# Residue replacements in a minibinder against a DUF4382 domain-containing protein

Target, a DUF4382 domain-containing protein from Bacteroidota: MRISNLFGLFVALLLVTGCDDNTEACDEGNKAVITIFNNSLCTPDVSVDGDEIASDMGILSLETVEVDAGNIDVEFDLAFISLCTAFDTSVTVACGDSVYIEFDGL

Starting binder: SEDEEIVEAIWEYAEEEGEDAFIEALEEVDEGDQDFATAVARVVAERGGSPSLMKRVLRVLKRKLS

All structures and binding outcomes reported here were predicted by computation, and none came from an assay.

1. The first mutant carried L58->I and K62->R in helix 4 of the binder. The starting design had no reliably modelled position on the target, so none of its residues had assignable contacts. As a result of the replacements, predicted affinity fell. The mutant also lacked a reliable position, leaving the cost of these conservative changes unexplained.

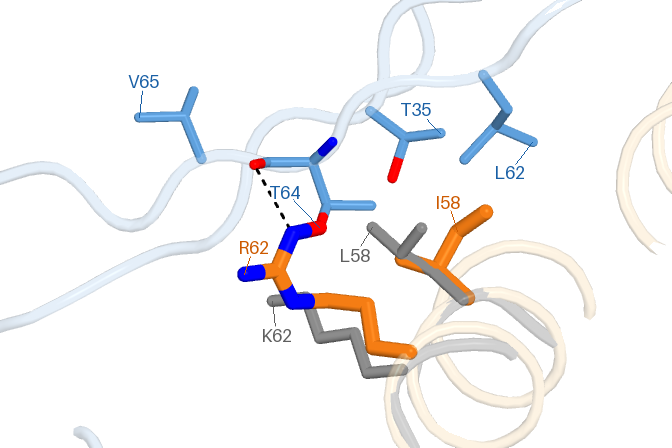
L58->I and K62->R with target T35, L62, T64 and V65, the old binder overlaid on the new pose (old side chains gray, new ones orange, target residues blue). Only one of the repeated predictions is pictured each time, with dashes for its possible hydrogen bonds; some don't hold up in repeat predictions, and the text doesn't count them.

2. Q34->W and A45->I in helix 3 were combined with L58->H in helix 4, again in the starting design. In short, predicted binding was worse. Adding nonpolar bulk to one helix and polarity to the other produced no dependable complex, so no contact accounted for the decline.

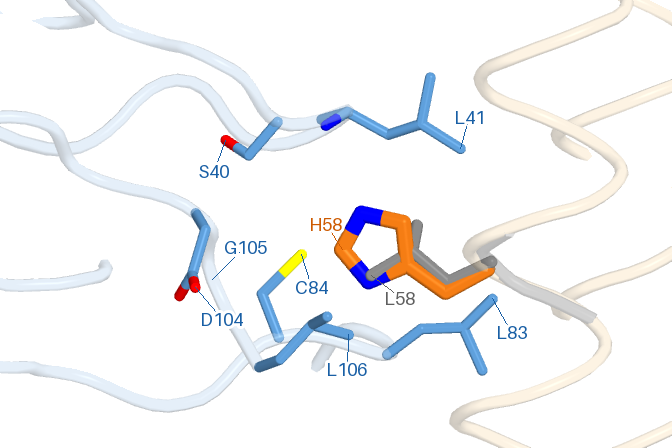
L58->H with target residues including S40, L41, L83 and L106, the old binder overlaid on the new pose.

3. A41->L enlarged a small side chain in helix 3, and L58->M made one in helix 4 more flexible. Carrying both, the binder formed a weaker modelled interaction than the starting design. Its placement remained too uncertain to suggest a cause.

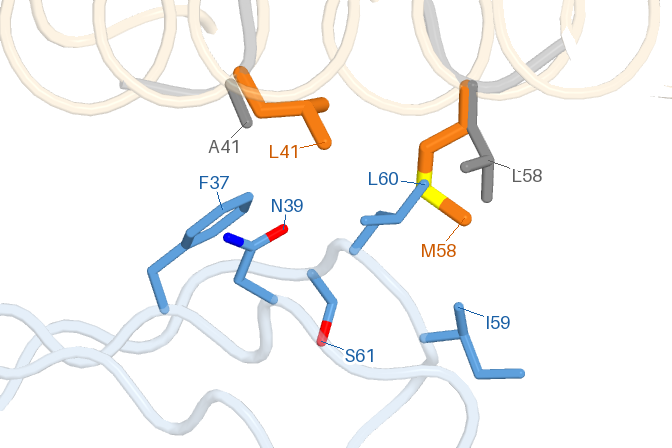
L58->M and A41->L with target F37, N39, I59, L60 and S61, the old binder overlaid on the new pose.

4. V57->L, L58->H and L65->K altered three hydrophobic residues of helix 4. This mutant was expected to bind less avidly than the starting design. No trustworthy contacts emerged, although exchanging leucines for polar side chains may have removed useful nonpolar surface.

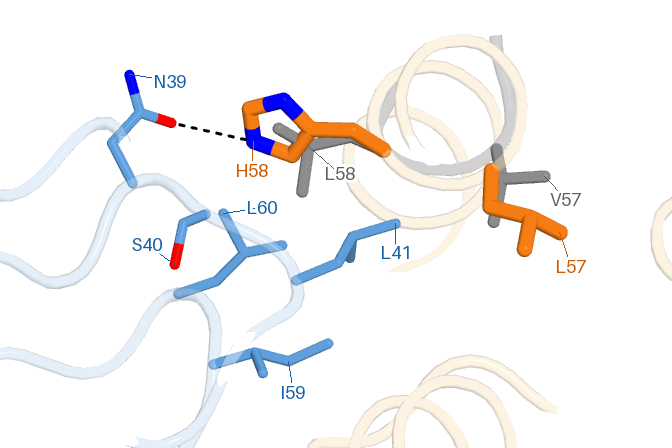
L58->H and V57->L with target N39, S40, L41, I59 and L60.

5. Q34->M and K62->A removed an amide from helix 3 and a positive charge from helix 4. With these replacements, the modelled binder appeared to bind less tightly than the starting design. Both eliminated possible hydrogen-bond donors, but there was no credible complex in which to check whether that mattered.

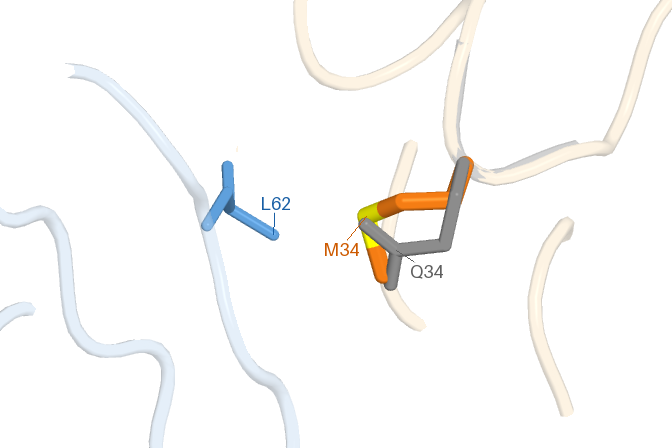
Q34->M with target L62, the old binder overlaid on the new pose.

6. A45->Q added a polar side chain to helix 3, while V57->A trimmed a nonpolar one in helix 4. As a result, predicted affinity was neither appreciably gained nor lost. The binding mode stayed unresolved, and the starting design was kept.

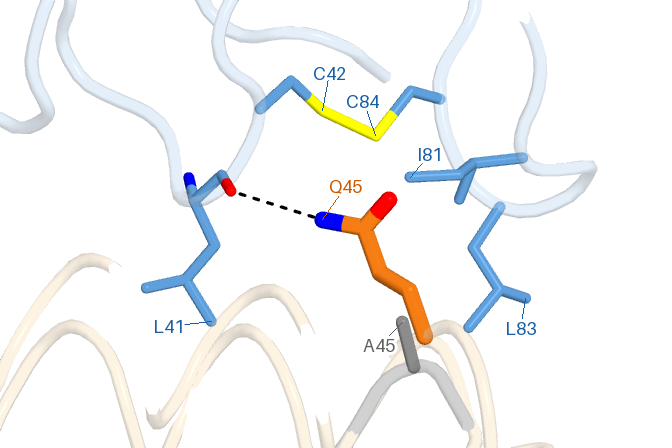
A45->Q with target L41, C42, I81, L83 and C84.

7. A37->V and K62->V introduced valines into helices 3 and 4. The prediction, in brief, was worse binding, and the starting sequence remained the best design so far. No contacts could be assigned, though valine's low helix propensity may have contributed.

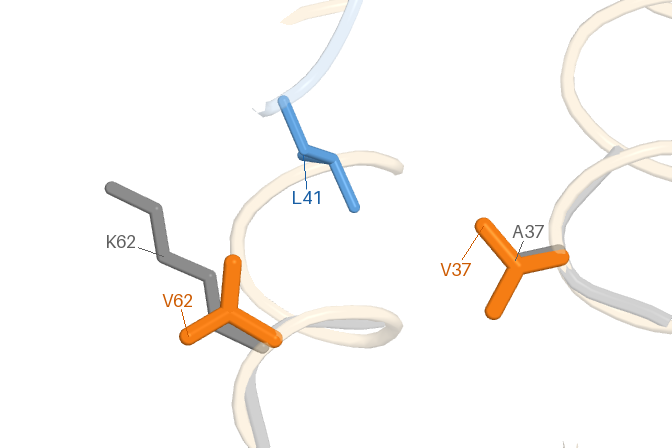
K62->V and A37->V with target L41, the old binder overlaid on the new pose.

8. Q34->R and T38->E placed opposite charges about one turn apart in helix 3, where the old residues had no established partners. Carrying them, the binder formed a far stronger predicted interaction than the best design so far, and both were retained. R34 hydrogen-bonded to the backbone of target I59, while E38 only grazed that residue. Arginine's reach may have helped locate the binder on this loop, and glutamate may have stabilized the helix, but their effects were not separated.

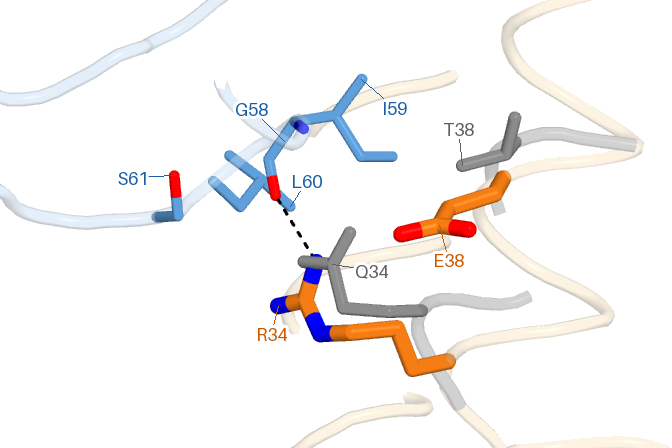
Q34->R and T38->E with target G58, I59, L60 and S61.

9. E38->D, E46->A and L61->Y changed residues that made only marginal contact: E38 with target I59, E46 with target I81 and S82, and L61 with target L41, I59 and L60. The mutant was expected to bind far less avidly than the best design so far, and it lost its defined placement. Aspartate may have weakened helix 3, or tyrosine may have crowded the hydrophobic patch.

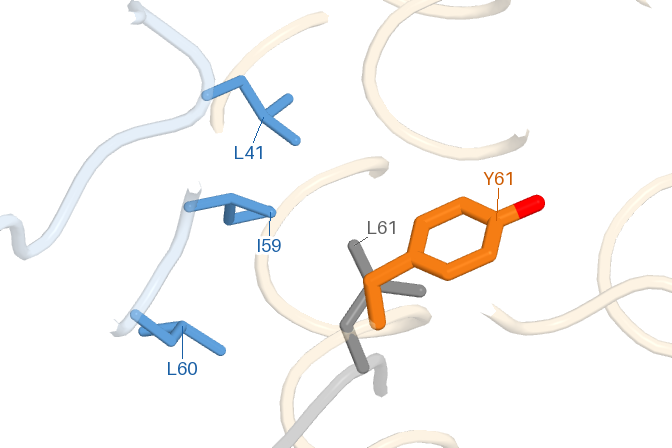
L61->Y with target L41, I59 and L60.

10. E46->F, P51->K and S66->Q were made in mutant 8. E46 had brushed target I81 and S82, P51 had rested against target L106, and S66 had no persistent partner. With these replacements, the modelled binder appeared to bind far more tightly, and it became the best design so far. K51 packed against target L83 and L106 and hydrogen-bonded to target T85 and the backbone of target G105 and L106. Binder M54 also gained contact with target C84, whereas F46 and Q66 made no lasting contact. Lysine, with a nonpolar stem for the leucines and an amine for nearby oxygens, was the likeliest contributor, although it was not tested alone.

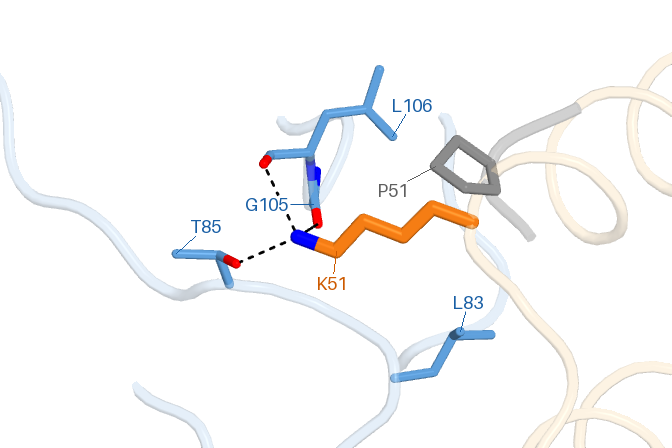
P51->K with target L83, T85, G105 and L106.

11. A41->M and M54->W enlarged two interface residues. Binder A41 had sat against target L41 and I59, and M54 against target S40, L41, L83 and C84. As a result of the pair, much predicted affinity was lost relative to mutant 10. No reliable complex remained, suggesting that at least one site lacked room for a larger side chain.

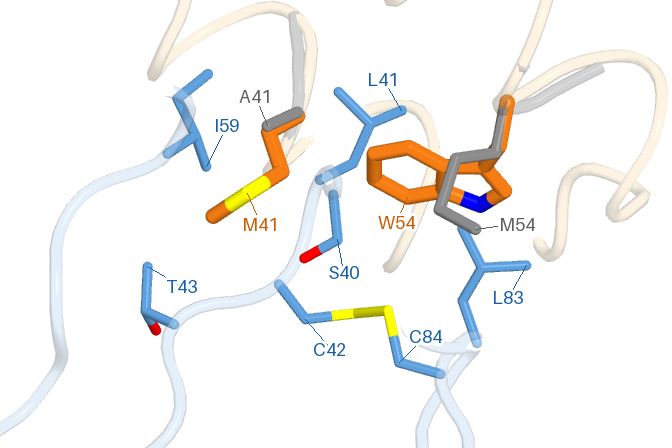
M54->W and A41->M overlaid on the earlier pose, with target residues including S40, L41, I59, L83 and C84.

12. E38->V replaced a residue that skimmed target I59, and K51->E replaced the lysine engaging target L83, T85, G105 and L106. In short, computed binding was far worse, and the binder could no longer be placed with confidence. The charge reversal was a plausible cause, since glutamate cannot donate lysine's hydrogen bonds and might be repelled near target D104 and the chain terminus.

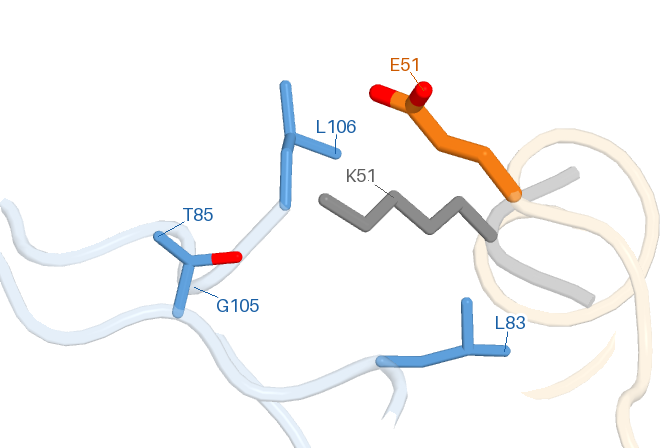
K51->E with target L83, T85, G105 and L106.

13. K51->Y, K55->L and L58->Y all lay in helix 4. K51 had made the contacts just described, K55 had leaned on target L106, and L58 had fitted against target N39, S40, L41 and L60. Carrying these replacements, the binder formed a far weaker predicted interaction than the best design so far. Its position became uncertain, perhaps because the rigid rings could reproduce neither lysine's hydrogen bonds nor leucine's compact fit.

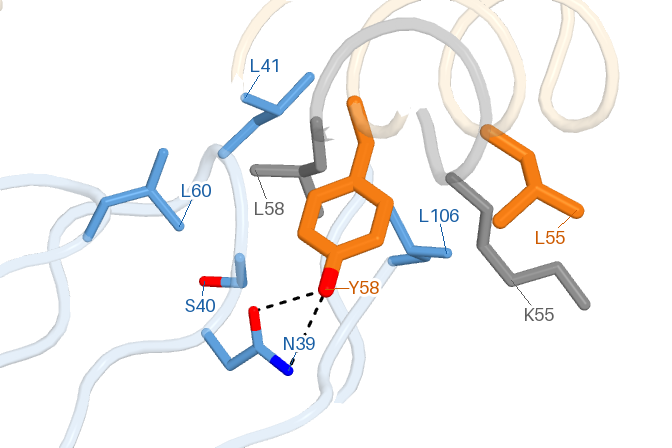
L58->Y and K55->L with target N39, S40, L41, L60 and L106.

14. E2->D and R34->Y were made in mutant 10. E2, in helix 1, had no stable target contact, while R34 had hydrogen-bonded to the backbone of target I59 and L60. The mutant was expected to bind more avidly and became the best design so far. Y34 kept a backbone hydrogen bond to target I59 and also packed against that residue. The bond to target L60 disappeared, as did the bond from K51 to target G105 and the contact of L58 with target N39. Since D2 remained unengaged, ring packing combined with a hydrogen bond probably outweighed these losses.

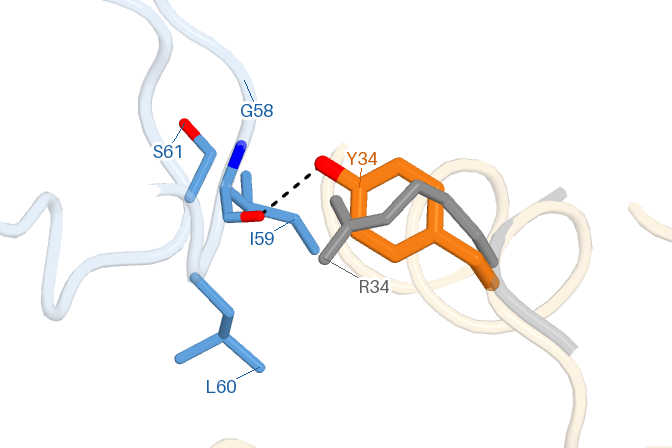
R34->Y with target G58, I59, L60 and S61.

15. L58->E and K62->Y followed. L58 had covered target S40, L41 and L60, and K62 had hydrogen-bonded to target N39 while lying against target L60. With both replacements, the modelled binder appeared to bind far less tightly than mutant 14, and its placement was no longer dependable. Burying a carboxylate between the target's leucines was probably costly, and losing the lysine may have added to the penalty.

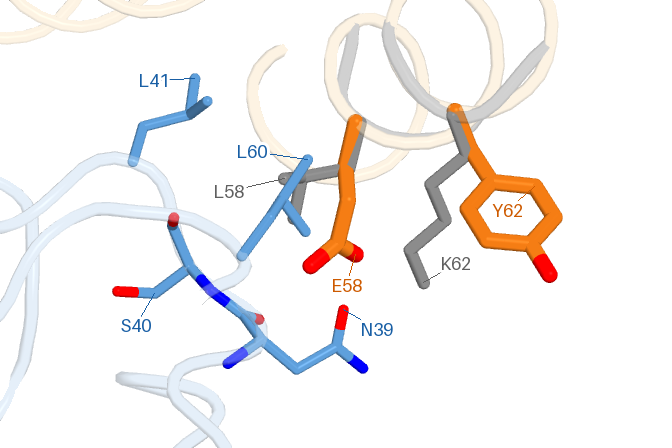
L58->E and K62->Y overlaid on the earlier pose, with target N39, S40, L41 and L60.

16. S50->A and L61->I altered lightly engaged residues. S50, in the loop before helix 4, had grazed target L83, and L61 had grazed target L41, I59 and L60. As a result of the replacements, predicted affinity dropped sharply. A50 still brushed target L83, and I61 brushed only target L41 and L60. Elsewhere, K51 lost its packing against target L83, and M54 against target S40. Serine often caps the start of a helix, so its removal may have shifted helix 4, as might the different branching of isoleucine.

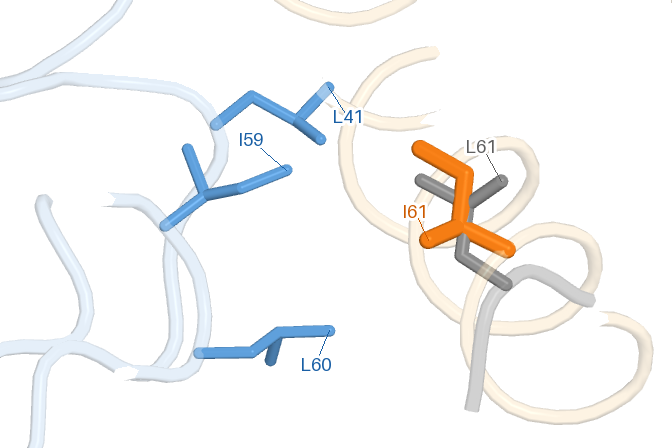
L61->I with target L41, I59 and L60.

17. S50->K and L65->F replaced residues in glancing contact with target L83 and L60, respectively. The prediction, in brief, was far worse binding than for the best design so far. K50 still only skimmed target L83, and F65 now packed against target L60, so the contacts did not explain the decline. Loss of a serine helix cap would fit both this mutant and the preceding one, but neither isolated it.

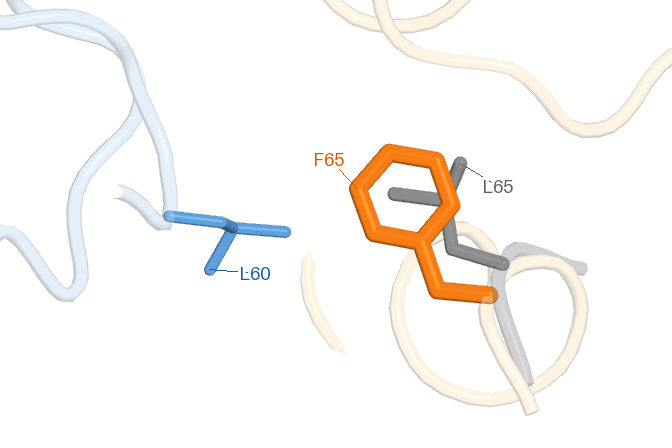
L65->F with target L60.

Mutant 14 was the best design overall, with a confidently modelled interface and far better predicted binding than the start. Its net replacements were E2->D, Q34->Y, T38->E, E46->F, P51->K and S66->Q.

Final binder: SDDEEIVEAIWEYAEEEGEDAFIEALEEVDEGDYDFAEAVARVVAFRGGSKSLMKRVLRVLKRKLQ

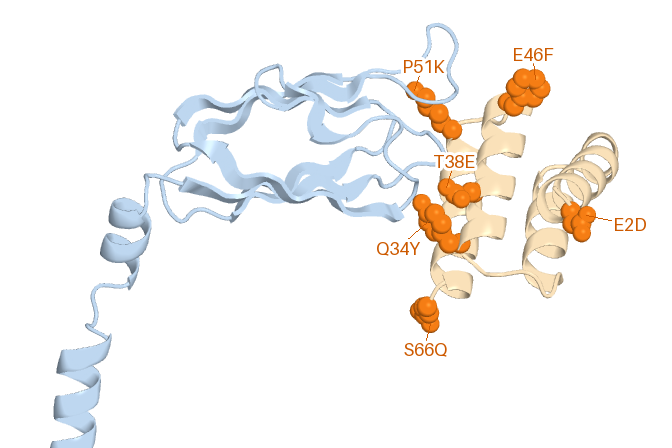
The final complex, with the target pale blue, the binder pale orange and side chains that differ from the start as orange spheres.

The predictions favored a binder whose helices 3 and 4 covered the hydrophobic target residues L41, I59, L60, L83 and L106, most of them in loops. At the edges, they favored side chains that could both pack and hydrogen-bond: binder Y34 at target I59, binder K51 at target L83, C84, T85 and L106, and binder K62 at target N39 and L60. Binder K55 added packing against target L106. In the center, they favored small or aliphatic nonpolar side chains around target L41, supplied by binder A41, V44, M54, V57 and L58.

The predictions disfavored mutants with added bulk at binder positions 41 and 54, glutamate or tyrosine at 51, or any tested replacement of binder S50, L58, L61, K62 or L65. Because every mutant combined replacements, these assignments remained inferences. Taken together, they pointed to keeping the nonpolar center compact and uncharged, preserving the serine before helix 4, and placing hydrogen-bond donors with nonpolar stems or rings at the rim.